# Shaping a minibinder against tail completion protein gp17

The target is tail completion protein gp17 from Propionivibrio sp.: MSAESDVYAALSGFSGLTAIVGTAIYPDVLPEKTPYPAVVFARVRTEPVISISNVYFGADVGLQVSCWGESRTEVDAAAVQADAALKASGILPTGRQSGYDPDAGLYAAVIDTEIFEQP

The starting binder has 77 residues: DPDVVEMSDEELEEMYERFKGMRSDEQMENMMNMFSDGYQLFKNADDMDLSEEDREELRYNLSKLASRMEEYLERKA

A model of the two together, with the target as the first chain:
């Protein structure tokens, strides 16, 4: 299973999160008519864990899980649930940051994750 | 990475024995499988004709992975 499918399963299977975002959990980019609040997950890093010459044992994958919405409170609530969902599935949150996109008028909460992916 | 503290042969063996059989969730299983495969290659480096450079690269990567496994276990505790 890919890191993306593991994250999607973790997020979409967690009732605390789906109570806030419903089915609005998307890979890579938000759709044009996104129902907010919504979650995006995207791979931002893949590094070999153990490699020598032509030997490769796995990868250390960085995925970002981003919660977007029109309310800071609602986005933060979604991020709390997304964090809990990831932890319940054994996915390691490694960082968190907040943002606001003034062009879109959207608040963001970004959770960085680390996933160990076998070939 | 300057934050990685490289482990001695004895420390790597201790980590292997400590982590062996830890299957508490999918992420721990993945990390342990990676560590086990790498450690067996490291332990048998002479028999596998690995260069000293390759062996030291393995030490670095195993040390990094062991540190991440310890961090993961601490967060769960």
């Amino acid at each position: 299973m890919s890191a993306e499918s593991d994250v999607y399963a973790a997020l979409s299977g967690f009732s605390g999160l789906t109570a806030i975002v419903g089915t609005a959990i998307y890979p890579d980019v938000l759709p044009e008519k996104t129902p907010y609040p919504a979650v995006v997950f995207a791979r931002v890093r893949t590094e070999p864990v153990i490699s020598i010459s032509n030997v490769y044992f796995g990868a250390d994958v960085g995925l970002q899980v981003s919660c977007w919405g029109e309310s800071r409170t609602e986005v933060d609530a979604a991020a709390v649930q997304a964090d809990a969902a990831l932890k319940a599935s054994g996915i390691l949150p490694t960082g968190r940051q907040s943002g606001y996109d003034p062009d879109a008028g959207l608040y963001a909460a970004v959770i960085d994750t680390e996933i160990f992916e076998q070939p | 990475d300057p934050d990685v503290v490289e482990m001695s042969d004895e420390e790597l063996e201790e980590m292997y024995e400590r982590f062996k059989g830890m299957r508490s969730d999918e992420q721990m299983e993945n990390m342990m499988n990676m560590f086990s495969d790498g450690y067996q290659l490291f332990k048998n480096a002479d028999d596998m004709d690995l260069s000293e450079e390759d062996r030291e690269e393995l030490r670095y990567n195993l040390s990094k992975l062991a540190s991440r496994m310890e961090e993961y276990l601490e967060r769960k505790a």

The site is mostly beta strand, and binder helices 2 and 3 lie against it. The target offers a hydrophobic stretch (Val49, Ile50, Ile52, Phe57 and Phe116), backbone groups available for hydrogen bonding, and an acidic pair, Asp60 and Glu114. All the structures and binding effects described here are computed, not measured.

Each round starts from the best sequence so far, which I call the working design.

## Round 1

The changes are M31R, L41V and E57R. Binder Met31 rests on target Phe116, Leu41 on target Ile52 and Phe57, and Glu57 on target Ile52.

The sequence containing them is predicted to bind more loosely, and it cannot be placed reliably on the target. Putting a charge into the hydrophobic contact at position 31 may be costly, but so may shortening Leu41.

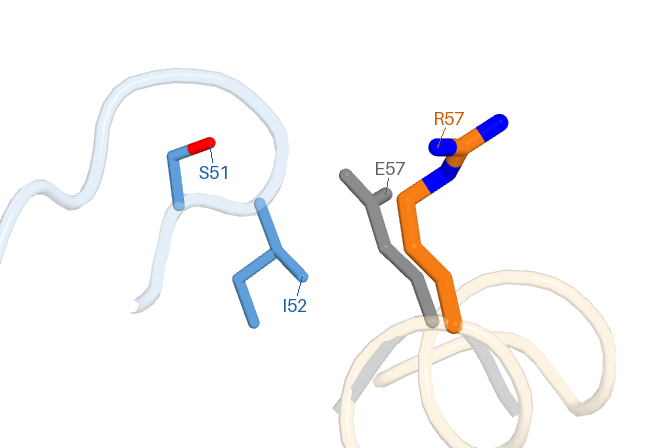
E57R near target Ser51 and Ile52, with the variant laid onto the earlier pose, the old side chain in gray, the new one in orange and target residues in blue. The close-ups each come from a single predicted structure, whose polar contacts are dashed; a bond that most other predictions lack is treated as absent in the text.

## Round 2

L41F, K64I and L65V come together. Binder Leu41 in helix 2 touches target Ile52 and Phe57. In helix 3, Lys64 forms a salt bridge with target Glu47, and Leu65 meets target Val49.

This variant is a weaker predicted binder than the working design. No dependable complex emerges to show why, though the larger ring or the shorter valine could spoil the fit while remaining hydrophobic.

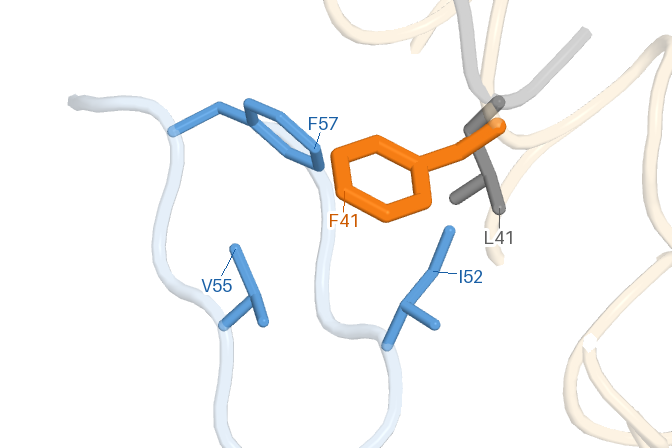
L41F beside target Ile52, Val55 and Phe57.

## Round 3

D37T replaces a helix 2 aspartate that lies against target Phe57.

Following D37T, the target is expected to be bound about as well as before, so Asp37 stays. Threonine keeps the contact with the ring. Elsewhere, binder Glu57 gains a hydrogen bond to target Ser51, while Arg75 loses one to the backbone of target Pro93. The charge at position 37 seems dispensable.

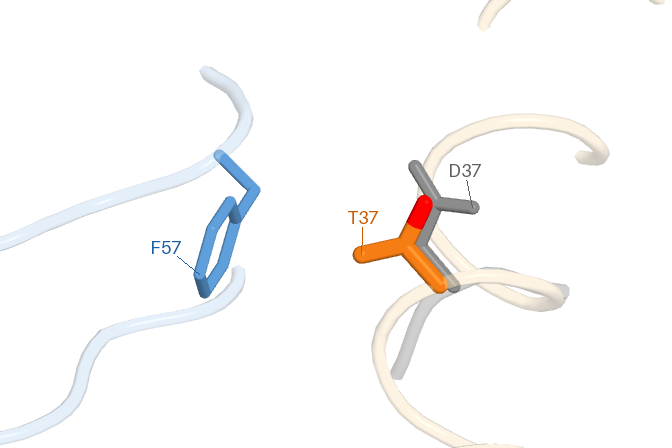
D37T next to target Phe57.

## Round 4

Here the changes are D37M, L58M and R75S. Binder Asp37 touches target Phe57, and Leu58 touches target Ile52. Arg75, near the end of helix 3, lies on target Leu92 and hydrogen bonds to the backbone of neighboring Pro93.

The resulting sequence binds more loosely in the prediction, with no trustworthy placement. Flexible methionines or the loss of arginine's reach could be responsible, but their effects cannot be separated.

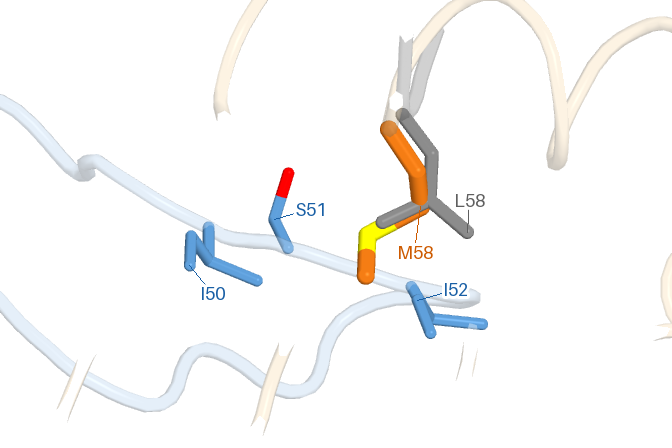
L58M with target Ile50, Ser51 and Ile52.

## Round 5

This round combines M34F, E57R and R75E. Binder Met34, in helix 2, reaches target Val49, Gly58, Phe116, Glu117 and Gln118. Binder Glu57 meets target Ile52, and Arg75 meets target Leu92 and Pro93.

The variant is modelled as a weaker binder, and its position on the target is uncertain. A rigid ring may fit poorly where methionine can bend, although either charge reversal could also matter.

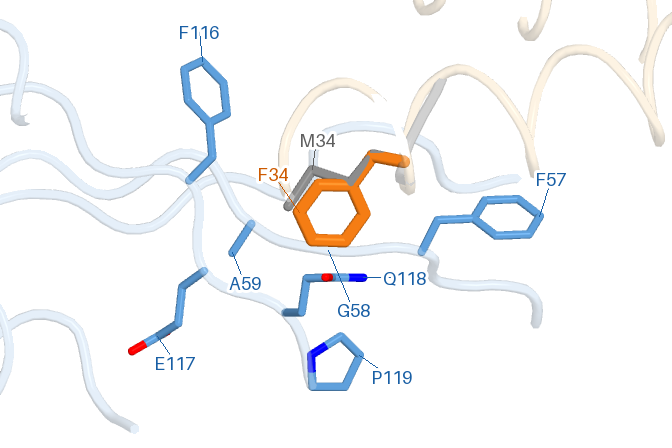
M34F, with the variant laid onto the earlier pose, among target Phe57, Gly58, Phe116 and Gln118.

## Round 6

L50I alters a binder loop residue that contacts target Ile52.

With L50I, predicted binding is about as good as before, and Leu50 is retained. Isoleucine touches the same target residue, which suggests that this spot accepts either branching pattern.

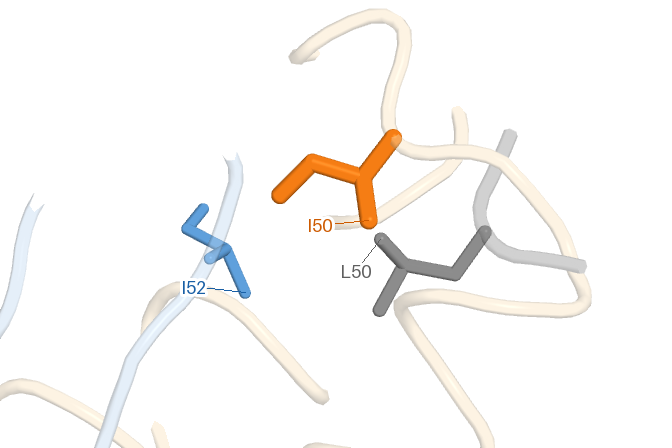
L50I beside target Ile52.

## Round 7

Q27R replaces a helix 2 glutamine that sits against target Gly90 and Ile115 and hydrogen bonds to the backbone of target Phe116.

The sequence containing Q27R is computed to bind more loosely, and no clear binding arrangement remains. Arginine is longer than glutamine and its side chain only donates hydrogen bonds, so it probably cannot reproduce the amide's fit against the strand.

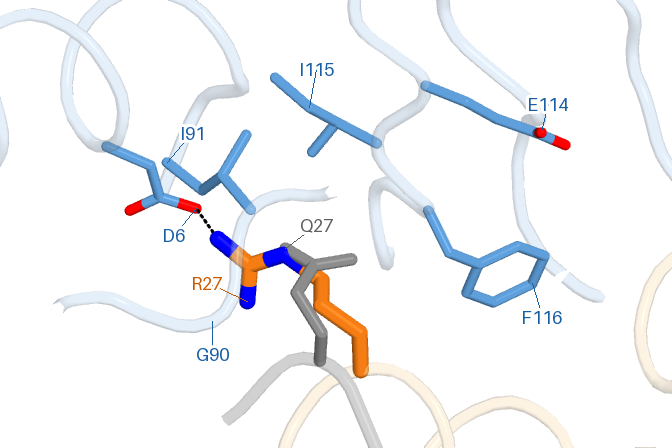
Q27R near target Asp6, Gly90, Ile115 and Phe116.

## Round 8

D54I, L58Y and N61V all fall in helix 3. Binder Asp54 and Leu58 contact target Ile52, and Asn61 contacts target Ile50.

This variant is predicted to be a weaker binder and has no reliable docked structure. Tyrosine might crowd the strand, or the polar groups at 54 and 61 might be missed.

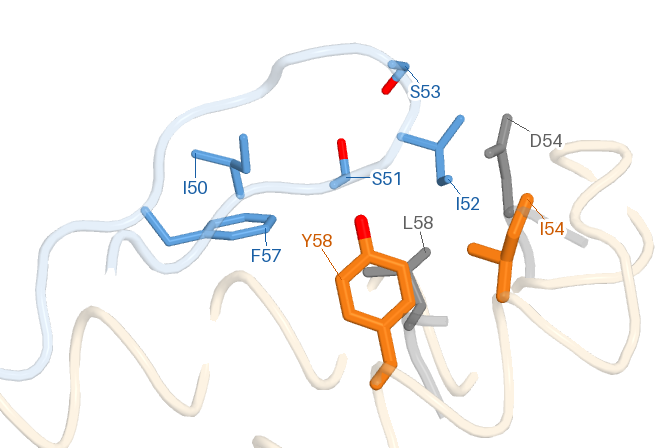
L58Y and D54I with target Ile50, Ile52, Ser53 and Phe57.

## Round 9

M34I changes only the helix 2 methionine that spans target Val49, Gly58 and Phe116 through Gln118.

Following M34I, the target is expected to be bound far better, and this becomes the working design. Ile34 keeps target Val49 and Gly58 but gives up the more distant contacts. Binder Asn33 now leans on target Gln118, and the salt bridge from binder Lys64 to target Glu47 disappears.

A residue can therefore touch less and still serve better. My inference is that compact, less flexible isoleucine suits the space over the target's glycine and lets the helix settle more comfortably.

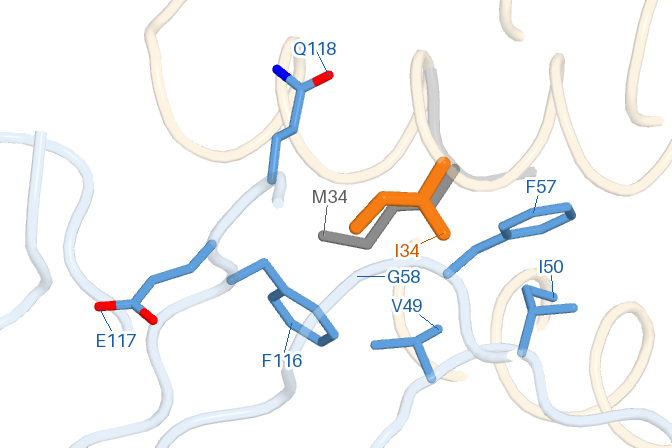
M34I among target Val49, Phe57, Gly58, Phe116 and Gln118.

## Round 10

L65M replaces the helix 3 leucine that rests on target Val49.

The sequence containing it is predicted to bind far more loosely. Met65 contacts target Ile50 and Phe116 instead, and binder Ile34 trades target Val49 for Gln118. Binder Gln27 loses its hydrogen bond to target Phe116, and Asn30 loses its packing there. The longer side chain apparently disturbs the seating of the neighboring helix.

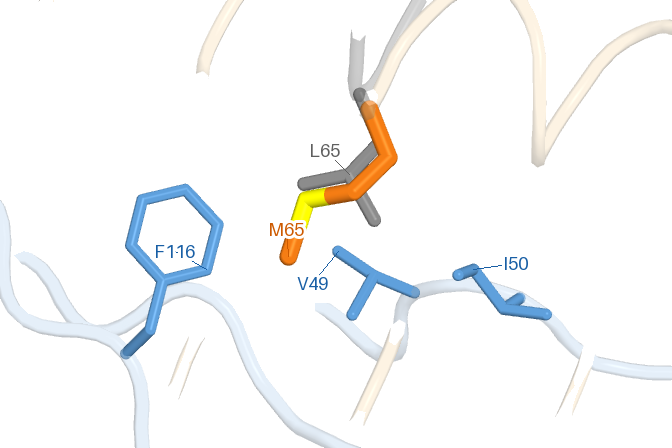
L65M with target Val49, Ile50 and Phe116.

## Round 11

The changes are E26K, L41M and D54E. Binder Glu26 is near the similarly charged target Asp6, and Leu41 touches target Ile52 and Phe57. In the working design, Asp54 touches target Ile52 and hydrogen bonds to target Ser53.

This variant is a weaker binder by prediction. Lys26 only grazes target Met1 and Asp6, Met41 retains just target Phe57, and Glu54 keeps both contacts. Binder Asn30 also stops resting on target Gln118. The lost packing is a plausible cause, though no one change is isolated.

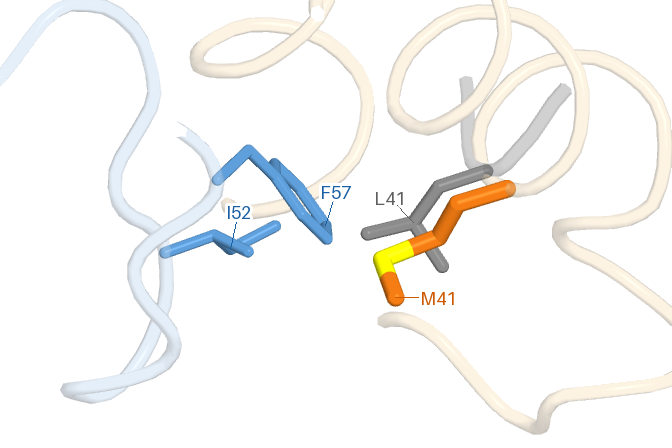
L41M beside target Ile52 and Phe57.

## Round 12

E26D, N30A and M31R cluster in helix 2. Binder Glu26 lies near target Asp6, and Asn30 and Met31 both touch target Phe116. Asn30 also hydrogen bonds to that residue's backbone and contacts target Gln118.

After these changes, predicted binding is far worse, with no convincing complex. Alanine cannot make the side-chain hydrogen bond, and arginine brings charge to a hydrophobic contact, so either could contribute.

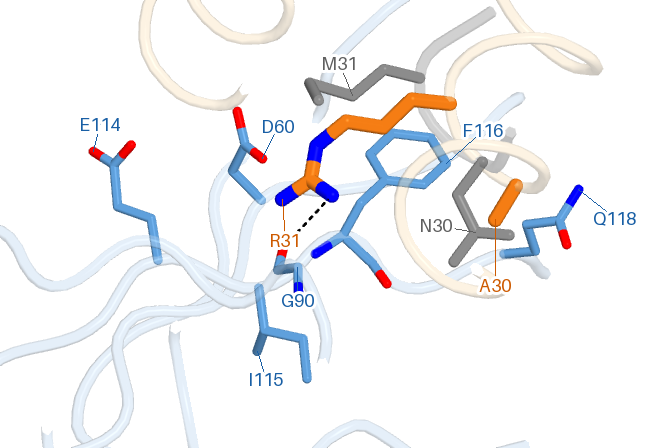
M31R and N30A near target Asp60, Glu114, Phe116 and Gln118.

## Round 13

N61A trims a helix 3 asparagine that touches target Ile50 and, in the working design, hydrogen bonds to the backbone of target Ser51.

The N61A sequence is computed to bind more loosely. Alanine still touches target Ile50, so the missing hydrogen bond is the likely cost.

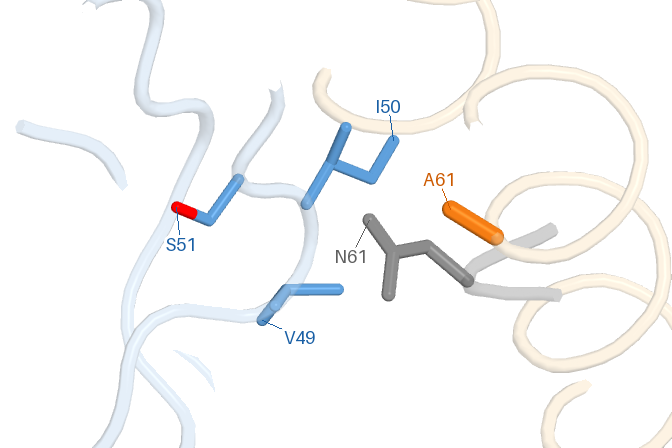
N61A alongside target Val49, Ile50 and Ser51.

## Round 14

This round brings D37V, D54K and R68H. Binder Asp37 just brushes target Phe57, and Asp54 engages target Ile52 and Ser53. Arg68, in helix 3, forms salt bridges with target Asp60 and Glu114.

The variant is predicted to be a far weaker binder, and its placement is unresolved. Histidine is shorter and mostly neutral, making it a poor substitute opposite the acidic pair, but the other changes may share the blame.

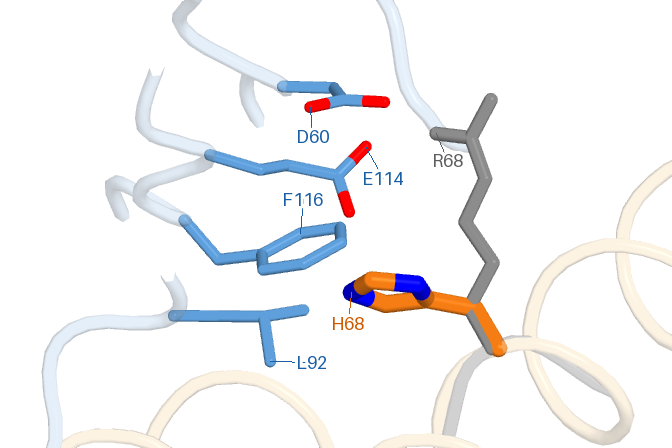
R68H, with the variant laid onto the earlier pose, near target Asp60, Leu92, Glu114 and Phe116.

## Round 15

N61Y puts tyrosine in place of the binder asparagine that contacts target Ile50 and the backbone of target Ser51.

Following N61Y, the target is expected to be bound far worse, and no reliable geometry is found. Tyrosine probably forfeits the hydrogen bond, as alanine does, while adding bulk where there is little room.

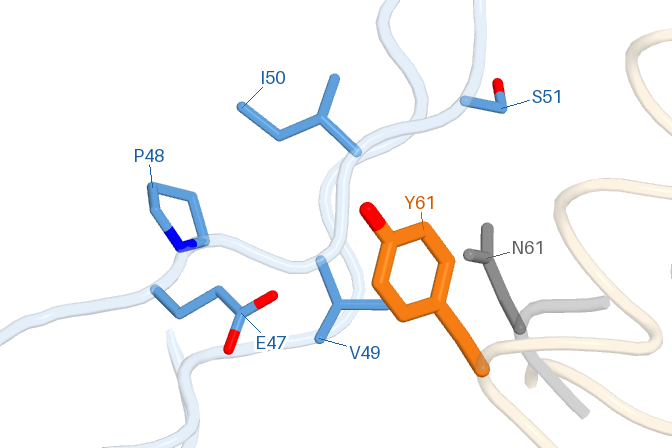
N61Y along the target stretch from Glu47 to Ser51.

## Round 16

The changes are D25N, E57Q and A66S. Binder Asp25, in a loop, lightly touches target Gly90. Glu57 rests on target Ile52, and Ala66 has no consistent target contact.

The sequence containing them is predicted to bind more tightly, and all three enter the working design. Gln57 stays on target Ile52, neither Asn25 nor Ser66 makes a lasting contact, and binder Gln27 loses its packing against target Gly90. These contacts do not explain the gain. Removing negative charge might help against a partly acidic site.

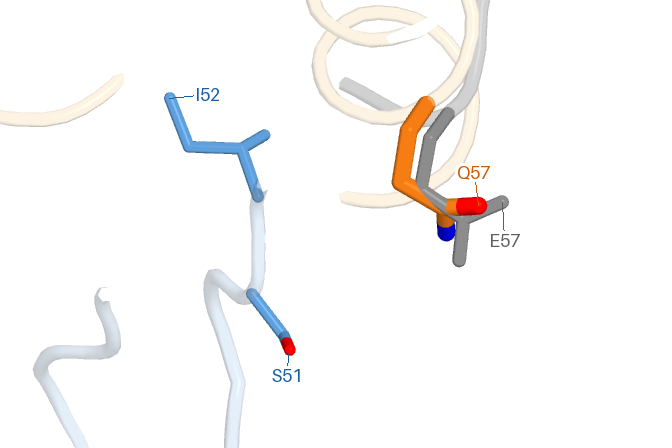
E57Q beside target Ser51 and Ile52.

## Round 17

R68K swaps the binder arginine that pairs with target Asp60 and Glu114 and now also touches target Phe116.

The R68K variant is a stronger predicted binder and becomes the working design. Lysine keeps the salt bridges and the contact with the ring, and it also lies against target Glu114. Its slimmer tip may fit the acidic pair better while preserving the charge.

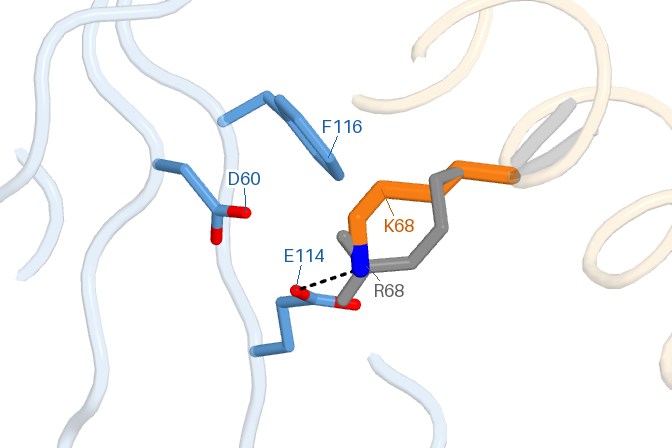
R68K with target Asp60, Glu114 and Phe116.

## Round 18

E26K, this time alone, reverses the charge of the helix 2 glutamate near target Asp6.

Following E26K, the target is expected to be bound about as well as before, so Glu26 stays. Lys26 contacts target Met1 and forms a salt bridge with target Asp6. That pair may be exposed enough for water to offset most of its benefit.

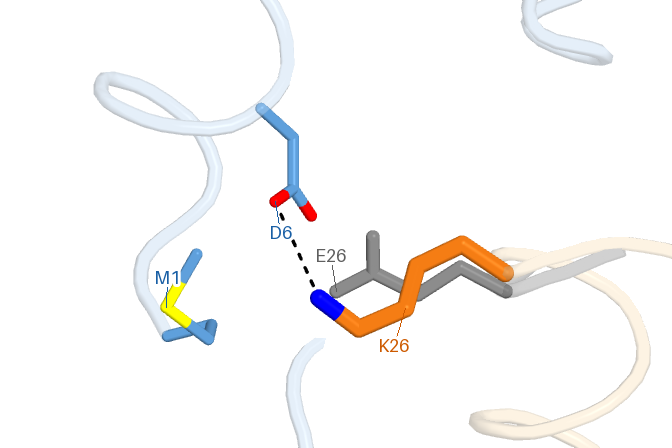
E26K near target Met1 and Asp6.

## The resulting design

The best design overall comes from round 17 and carries D25N, M34I, E57Q, A66S and R68K. It is predicted to bind far better than the start, with a confidently modelled interface.

Its sequence is: DPDVVEMSDEELEEMYERFKGMRSNEQMENMMNIFSDGYQLFKNADDMDLSEEDREQLRYNLSKLSSKMEEYLERKA

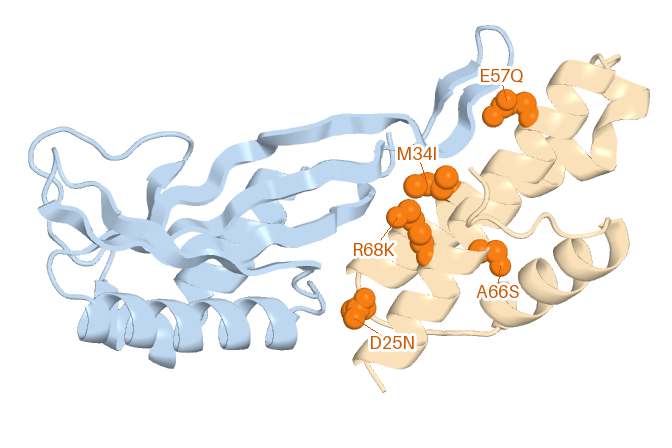
The whole final complex, with the target in pale blue, the binder in pale orange and the side chains that differ from the start as orange spheres.

## What this target wants

The predictions favor closely fitted aliphatic side chains over target Val49: isoleucine at binder position 34 and leucine at 65. Methionine is far worse in predicted binding at both. Binder Met31, Leu41 and Leu58 cover more of the hydrophobic stretch, though they are only changed in combinations, so their individual importance is uncertain.

The predictions also favor amides that reach the target backbone, with binder Gln27 at target Phe116 and Asn61 at target Ser51. Binder Asn30 appears to play a similar role. Opposite target Asp60 and Glu114, position 68 appears to want a positive charge, with lysine preferred to arginine.

There is some freedom at the edges, where D37T, L50I and E26K each leave predicted binding about the same. D25N, E57Q and A66S are supported only as a group. The predictions argue against arginine at 27, against either alanine or a bulky ring at 61, and against treating similar hydrophobic residues as interchangeable at the center of the interface.